# Side-chain swaps in a nanobody against HypA

The target is the hydrogenase maturation factor HypA from Euryarchaeota.

Target sequence: MHESGIAYDIYATAKRAAEDNGAVLVKAIHVDVGSMAMVNPEQVEFMFGTFIAEDEIFKGTKLVFNTVLPLAECACGYKGPEIFVCPNCGKLPHMVQGKEILVTNIEIETGEDEENPAAESPADETN

Starting nanobody and first template, numbered sequentially: EVQLVESGGGLVQPGGSLTLSCAASGFTFSTSTMAWYRQAPGKKRELVAGIRTNGLTFYMDSVKGRFTISRDNAKNSVYLQMNSLRAEDTAVYYCARLRPRPGSSGFEVDSWGQGTLVTVSS

Predicted starting complex, target first:
């Protein structure tokens, strides 16, 4: 199942970034998923969750998916999400984005410089 | 109450094969995610492979294509078929039950077996 490879890649990417930045915890990982990637985000999240089960830096980590529309371009000057028929000229556009799976942000906590900006305010009582 | 009992470990030559078994009791096996972990001498315990309640499998890259995890819900058992074994596969292999960690995307191991030693040596 290629979702396990994707989940491992997310894990490995976040692990490397966290280590490079001296993180003691990874709070969240934001992942853009192209709508044409043919990927089940729920299954990716499940497999990611099993990979991190014994890794203390990922204790409590949330994996956050954002679905991204494709971007296609046509010689007529069209740029937009239509990938099958150009709405301007009717020809087949060239898809330039839409199959990507990208870690776009990793929220971390470091032991020395990370403030919890919501932890000191009364409004941060969500858990 | 929860018991996970591994068997099938032993000494094997490089390129050889072994089948590990894990017999489970004391919980509803068919609704549990099961996994195999291993710990080589001087190293941290690492995930090897896992299997969901629906039978979908996942593997670490180092074993993909060589190892196959499977389950038999009627026998409350999970298996690890290990082929093309290498010296680097030498480790104690542990059966584990995974439980979702509330409020996160992660799992935690809530139950471990005792482990079974696999030694790959000429």
């Amino acid at each position: 199942m290629h979702e396990s490879g994707i989940a491992y890649d997310i894990y490995a990417t976040a692990k490397r970034a966290a280590e490079d930045n001296g993180a003691v915890l990874v709070k969240a990982i934001h992942v853009d998923v192209g709508s044409m990637a043919m990927v089940n985000p729920e299954q990716v999240e499940f497999m990611f969750g099993t990979f991190i089960a014994e890794d203390e830096i990922f204790k409590g980590t949330k994996l956050v998916f954002n679905t991204v529309l494709p971007l296609a371009e046509c010689a007529c000057g069209y740029k937009g999400p239509e990938i099958f028929v150009c709405p301007n000229c009717g020809k087949l556009p060239h898809m330039v984005q839409g199959k990507e799976i990208l870690v776009t942000n990793i929220e971390i906590e470091t032991g020395e410089d990370e403030e919890n900006p919501a932890a000191e305010s009364p409004a941060d009582e969500t858990n | 109450e929860v018991q996970l009992v591994e068997s099938g470990g032993g000494l094997v030559q490089p390129g050889g094969s072994l089948t590990l078994s894990c017999a489970a009791s004391g919980f509803t096996f068919s609704t549990s995610t099961m996994a195999w972990y291993r710990q080589a001498p001087g190293k941290k315990r690492e995930l090897v492979a896992g299997i969901r309640t629906n039978g979908l499998t996942f593997y670490m890259d180092s074993v993909k294509g060589r190892f196959t995890i499977s389950r038999d819900n009627a026998k409350n058992s999970v298996y690890l078929q290990m082929n093309s074994l290498r010296a680097e596969d030498t480790a104690v292999y542990y059966c584990a039950r995974l439980r979702p960690r509330p409020g996160s995307s992660g799992f935690e191991v809530d139950s471990w077996g005792q482990g079974t030693l696999v030694t790959v040596s000429s």

Every structure and binding effect described here is computed, not measured.

## Serine 104 to asparagine, glycine 106 to histidine

In the binder's CDR3 loop, Ser104 rests on target Gly60, while Gly106 grazes target Gly49, Ile52 and Thr61. What happens when both grow?

Predicted affinity falls sharply, and the template stays. No reliable binding pose emerges, perhaps because this stretch of loop has little spare room.

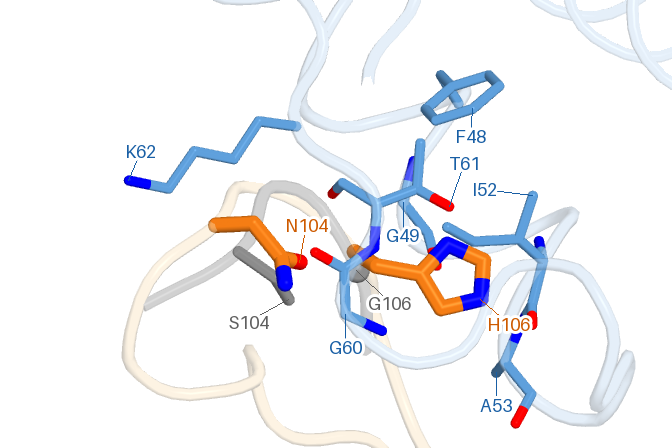
Asn104 and His106 overlaid on the template's pose near target Gly49, Ile52 and Gly60, with old side chains gray, new ones orange and target residues blue. In every panel, a dashed line is a polar contact in that particular model; the text goes by what most predictions agree on, which may be fewer bonds.

## Serine 104 to leucine, phenylalanine 107 to leucine

Binder Ser104 touches target Gly60, and binder Phe107 lies against Phe46, Gly49 and Thr50 of a target helix, bonding backbone to backbone with Gly49. How do leucines fare?

They are predicted to be very damaging. The binder cannot be placed with confidence; branched leucine may substitute poorly for a flat ring.

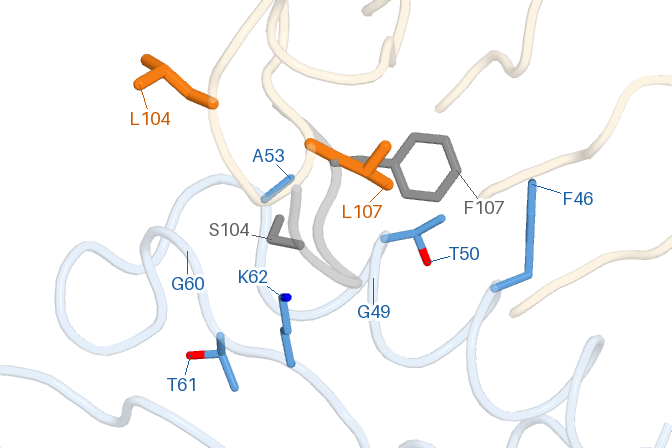
Leu104 and Leu107 overlaid on the template's pose near target Phe46, Gly49 and Gly60.

## Serine 105 to methionine, glutamate 108 to aspartate

Binder Ser105 hydrogen-bonds to target Glu45 and the backbones of Thr61 and Leu63, whereas binder Glu108 only brushes target Ala53. What does replacing both do?

A steep fall in predicted affinity follows, leaving the pose uncertain. Methionine lacks serine's hydrogen-bonding hydroxyl, a plausible cause.

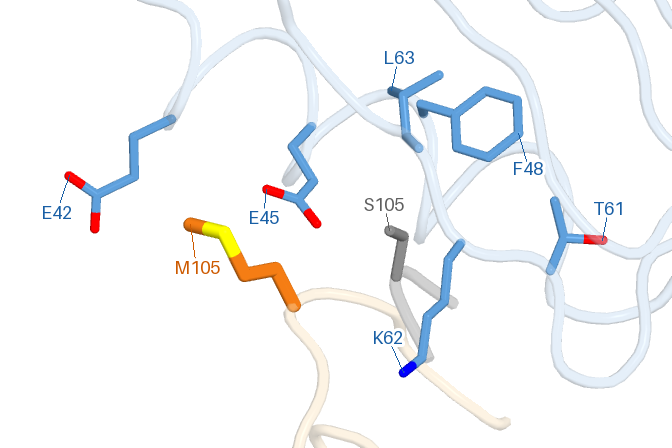
Met105 overlaid on the template's pose near target Glu45, Thr61 and Leu63.

## Leucine 98 to aspartate, phenylalanine 107 to methionine

Binder Leu98 and Phe107 both touch target Thr50, and the ring also covers target Phe46 and Gly49. How do a charge and a flexible chain compare?

The swaps are predicted to be severely damaging. No dependable pose remains, possibly because burying aspartate is costly or because the ring is missed.

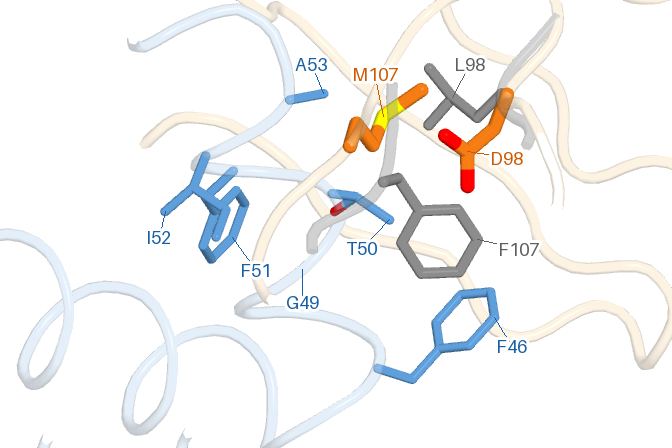
Asp98 and Met107 overlaid on the template's pose near target Phe46, Gly49 and Thr50.

## Threonine 33 to valine, phenylalanine 107 to tyrosine

Thr33 in the binder's CDR1 skims target Phe46, while binder Phe107 covers target Phe46, Gly49 and Thr50. What if one loses a hydroxyl and the other gains one?

Predicted affinity rises, and this design becomes the template. Val33 presses on target Phe46, and Tyr107 keeps the ring's contacts and backbone bond. Binder Arg52 gains a salt bridge to target Glu42, though binder Tyr37 leaves target Glu54. Better nonpolar cover of Phe46 may explain the gain, but neither swap is tested alone.

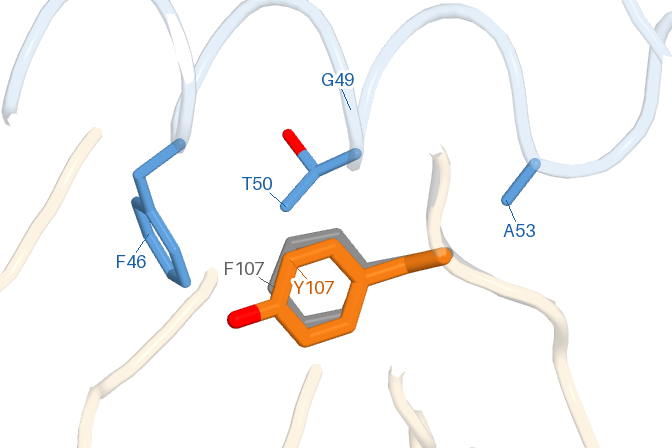
Phenylalanine 107 to tyrosine beside target Phe46, Gly49 and Thr50.

## Phenylalanine 58 to tyrosine, serine 105 to arginine

Phe58 in the binder's CDR2 meets target Phe46, Met47 and Thr50; binder Ser105 bonds to target Glu45, Thr61 and Leu63. What do larger polar residues bring?

Predicted affinity falls far below the template's. The pose is unresolved; arginine could pair with Glu45 but is probably too long for serine's niche.

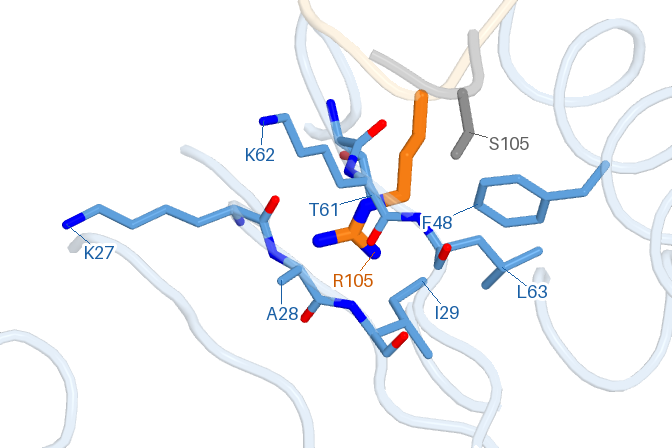
Arg105 overlaid on the template's pose near target Phe48, Thr61 and Leu63.

## Arginine 101 to leucine, glycine 106 to asparagine

Binder Arg101 sits near target Lys59, another positive charge, and binder Gly106 grazes target Gly49, Ile52 and Thr61. What comes of removing the charge while enlarging the glycine?

The pair is predicted to be highly damaging, with no trustworthy pose. Any relief from repulsion may be outweighed by losing glycine's compactness and flexibility.

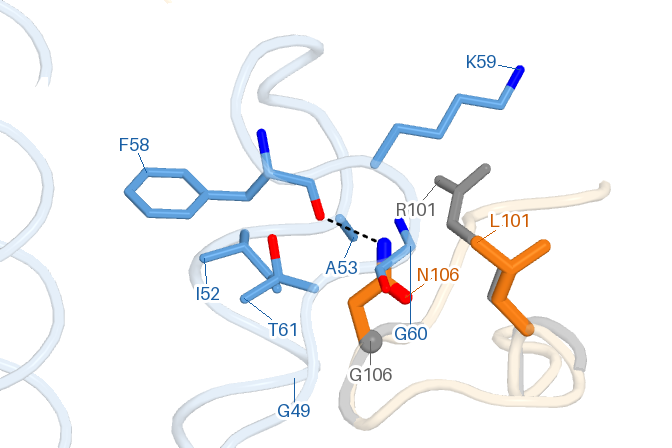
Leu101 and Asn106 with target Ile52, Lys59 and Thr61.

## Arginine 52 to asparagine, glycine 106 to threonine

Binder Arg52 forms a salt bridge with target Glu42, hydrogen-bonds to Gln43 and leans on Phe46. Binder Gly106 lightly touches target Ile52 and its neighbors. How do short polar side chains do?

Predicted affinity falls steeply, and placement is uncertain. Asparagine cannot form the salt bridge, and threonine may crowd the loop.

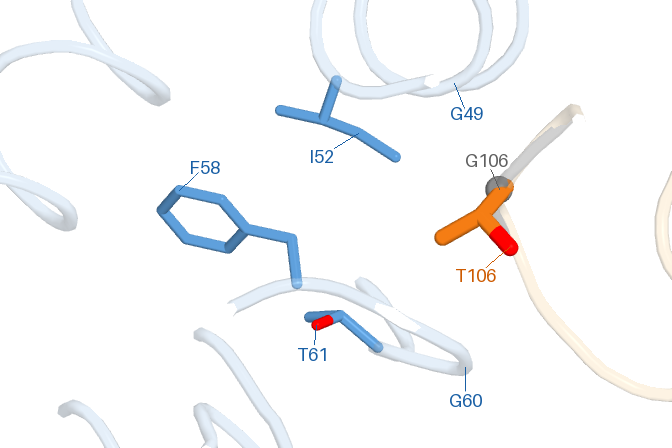
Glycine 106 to threonine beside target Gly49, Ile52 and Thr61.

## Arginine 52 to glutamine, tyrosine 59 to phenylalanine

Binder Arg52 engages target Glu42, Gln43 and Phe46, while binder Tyr59 just reaches target Ser4. What is the effect of shedding a charge and a hydroxyl?

It is predicted to be strongly damaging. No convincing pose is found; arginine, with more contacts to lose, is the likelier cause.

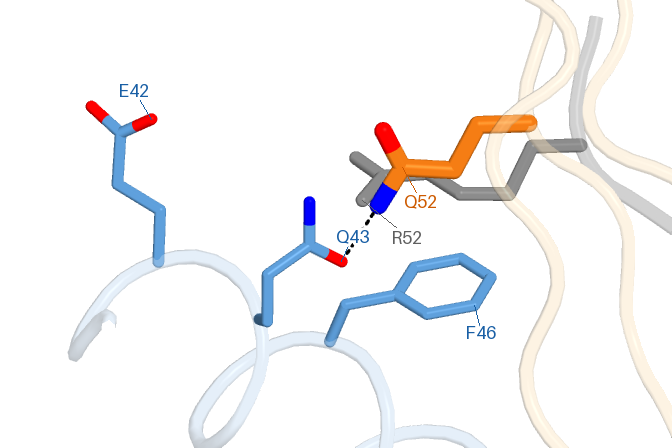
Arginine 52 to glutamine beside target Glu42, Gln43 and Phe46.

## Phenylalanine 58 to arginine, serine 104 to arginine

Binder Phe58 lies on target Phe46, Met47 and Thr50, and binder Ser104 on target Gly60. How does the site receive arginines?

Predicted affinity falls heavily, without a settled pose. One charge would face a largely nonpolar patch and the other would lie near target lysines, so either could be responsible.

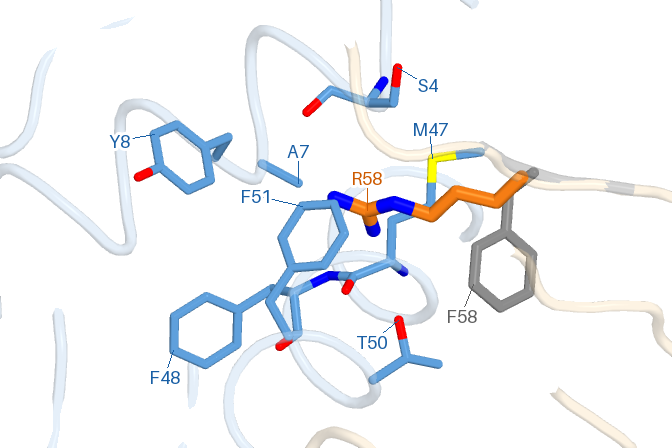
Arg58 overlaid on the template's pose near target Met47, Thr50 and Phe51.

## Phenylalanine 58 to methionine, tyrosine 107 to leucine

Binder Phe58 and Tyr107 both contact target Phe46 and Thr50. What if nonaromatic, hydrophobic chains replace the rings?

This design is predicted to be very damaging to binding and yields no reliable pose. As with the earlier swaps at binder position 107, hydrophobicity alone seems insufficient.

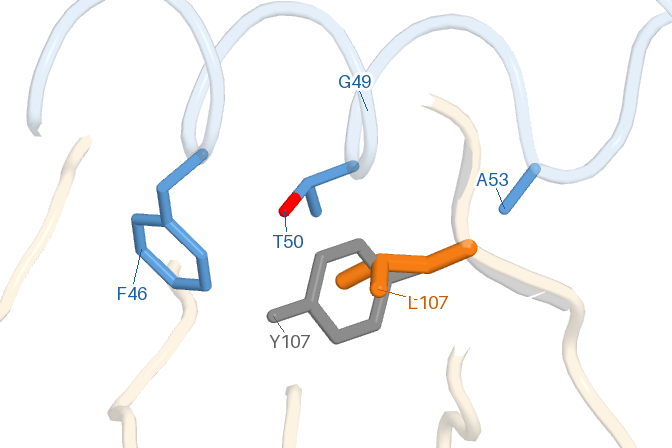
Tyrosine 107 to leucine beside target Phe46, Gly49 and Thr50.

## Phenylalanine 58 to glycine, valine 109 to isoleucine

Binder Phe58 covers target Phe46, Met47 and Thr50, and binder Val109 touches target Glu54. What follows from deleting one side chain and lengthening the other?

The combination is predicted to be advantageous and becomes the template. Gly58 hardly reaches the target, while Ile109 adds target Ala53. Binder Asn54 and Leu56 now contact target Glu42, and the backbone of binder Thr57 bonds to target Gln43, although binder Trp112 leaves target Glu54. Removing the ring may let CDR2 settle closer, but isoleucine could also supply the gain.

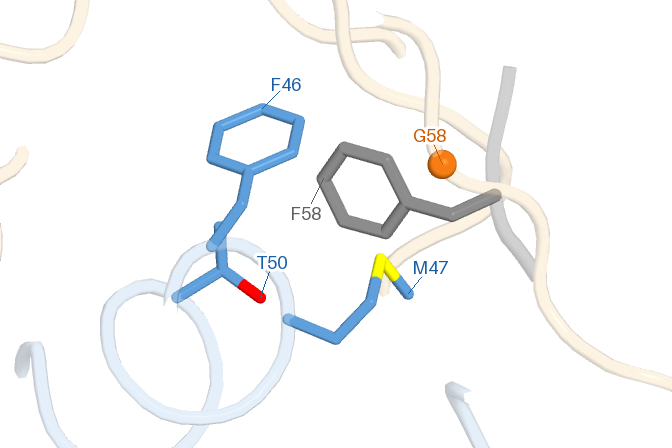
Phenylalanine 58 to glycine beside target Phe46, Met47 and Thr50.

## Glycine 50 to alanine, tyrosine 59 to aspartate

Binder Gly50 brushes target Phe46, and the backbone of binder Tyr59 now bonds to target Ser4. What do a methyl group and an acid change?

Predicted affinity rises, so both swaps enter the template. Ala50 nestles against target Phe46, and Asp59 keeps the backbone bond. Binder Tyr37 bonds to the backbone of target Thr50, and binder Arg52 to target Gln43, while binder Asn54 and Leu56 release target Glu42. Snugger packing around Phe46 may help, though aspartate's share is unknown.

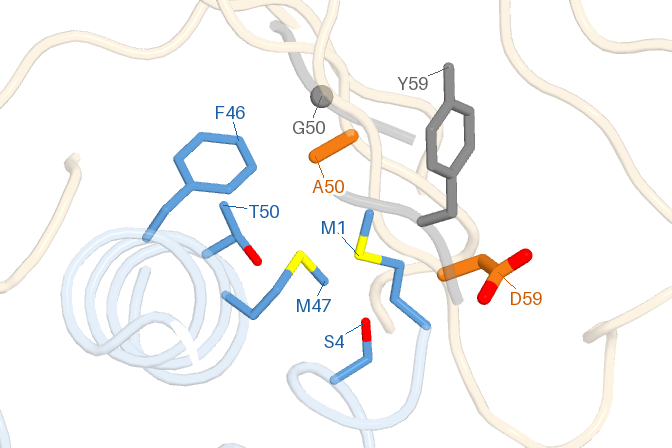
Ala50 and Asp59 with target Ser4, Phe46 and Met47.

## Serine 105 to tyrosine, isoleucine 109 to arginine

Binder Ser105 nests among target Glu45, Phe48 and Thr61 through Leu63; binder Ile109 rests on target Ala53 and Glu54. How do longer side chains fare?

The fall in predicted affinity is large, and no clear pose emerges. Arginine might suit Glu54, but tyrosine probably cannot put its hydroxyl where serine does.

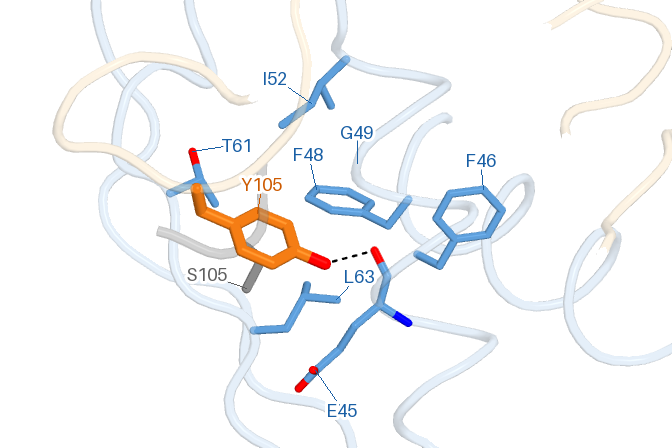
Serine 105 to tyrosine beside target Glu45, Phe48 and Leu63.

## Arginine 52 to histidine, glycine 106 to isoleucine

Binder Arg52 bonds to target Gln43 and leans on Phe46, while binder Gly106 skims target Gly49, Ile52 and Thr61. Where do these swaps lead?

They are predicted to be damaging, and the template stays. His52 keeps target Phe46 but loses the hydrogen bond; Ile106 fits against target Phe48, Ile52, Gly60 and Thr61. A side chain can thus be modelled here, but the lost bond or loop strain may outweigh its packing.

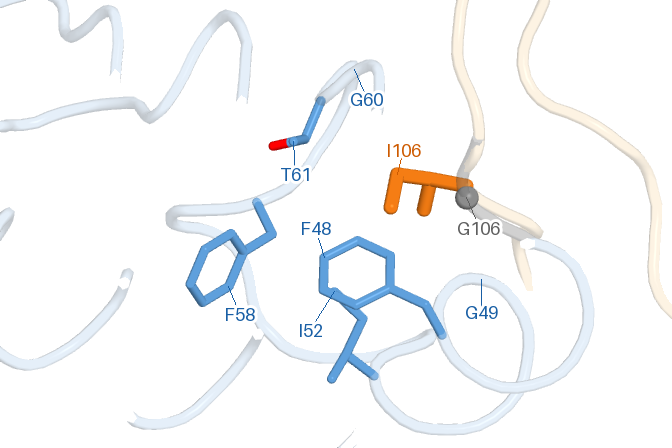
Glycine 106 to isoleucine beside target Phe48, Ile52 and Thr61.

## Arginine 52 to leucine, tyrosine 107 to proline

Binder Arg52 and Tyr107 both touch target Phe46 and bond to target Gln43 and Gly49, respectively. What happens with leucine and proline?

Predicted affinity falls drastically, leaving no credible pose. Proline lacks both an aromatic ring and a backbone NH, which may undo the pairing with Gly49.

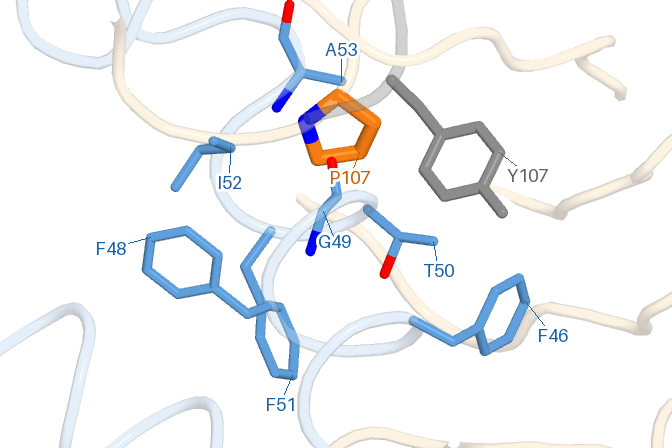
Pro107 overlaid on the template's pose near target Phe46, Gly49 and Thr50.

## Arginine 52 to valine, aspartate 59 to glutamate

Binder Arg52 contacts target Gln43 and Phe46, and binder Asp59 bonds through its backbone to target Ser4. What if the first shrinks and the second lengthens?

Predicted affinity falls. Val52 still touches target Phe46, but neither new residue keeps the hydrogen bond, and Glu59 only grazes target Tyr8 and Phe51. Binder Ala50 also leaves target Phe46, and binder Tyr37 loses its bond to target Thr50. These losses probably add up.

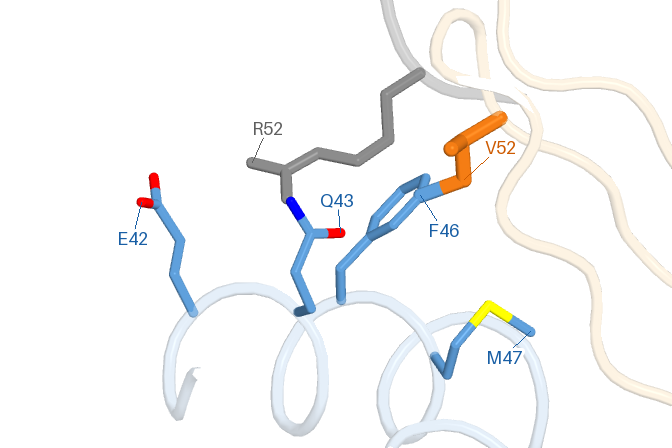
Arginine 52 to valine beside target Gln43, Phe46 and Met47.

## The resulting nanobody and what HypA asks of it

The best design carries threonine 33 to valine, glycine 50 to alanine, phenylalanine 58 to glycine, tyrosine 59 to aspartate, phenylalanine 107 to tyrosine and valine 109 to isoleucine. Its predicted affinity is far above the starting nanobody's, with moderate confidence in the modelled interface.

Final sequence: EVQLVESGGGLVQPGGSLTLSCAASGFTFSTSVMAWYRQAPGKKRELVAAIRTNGLTGDMDSVKGRFTISRDNAKNSVYLQMNSLRAEDTAVYYCARLRPRPGSSGYEIDSWGQGTLVTVSS

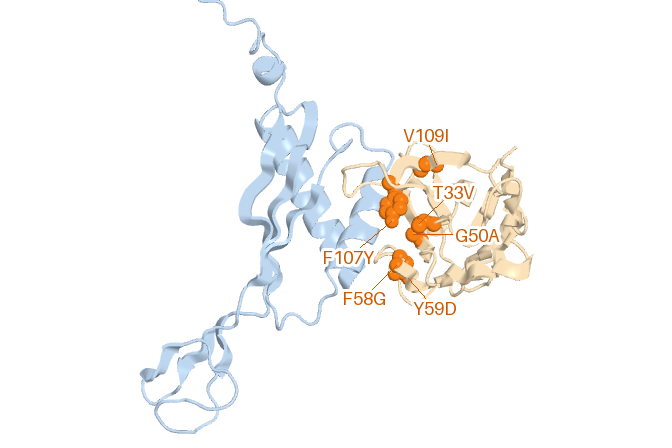
The whole final complex, with the target pale blue, the binder pale orange and side chains that differ from the start as orange spheres.

Because swaps come in pairs, preferences at single positions are inferences. The predictions favor surrounding target Phe46 with small nonpolar side chains at binder positions 33 and 50, an aromatic ring at 107, and arginine at 52, which also bonds to target Gln43. Further along the target, they favor keeping binder Leu47 and Leu98 against Thr50, and a branched hydrophobic residue at binder position 109 against target Ala53 and Glu54. Binder position 58 needs no ring, and 57 and 59 bond through their backbones.

In CDR3, the predictions favor the compact run of Ser104, Ser105 and Gly106, with Ser105 bonding to target Glu45, Thr61 and Leu63. They argue against enlarging that run, replacing binder Arg52 or removing the aromatic ring at 107: predicted affinity falls in every design that does so.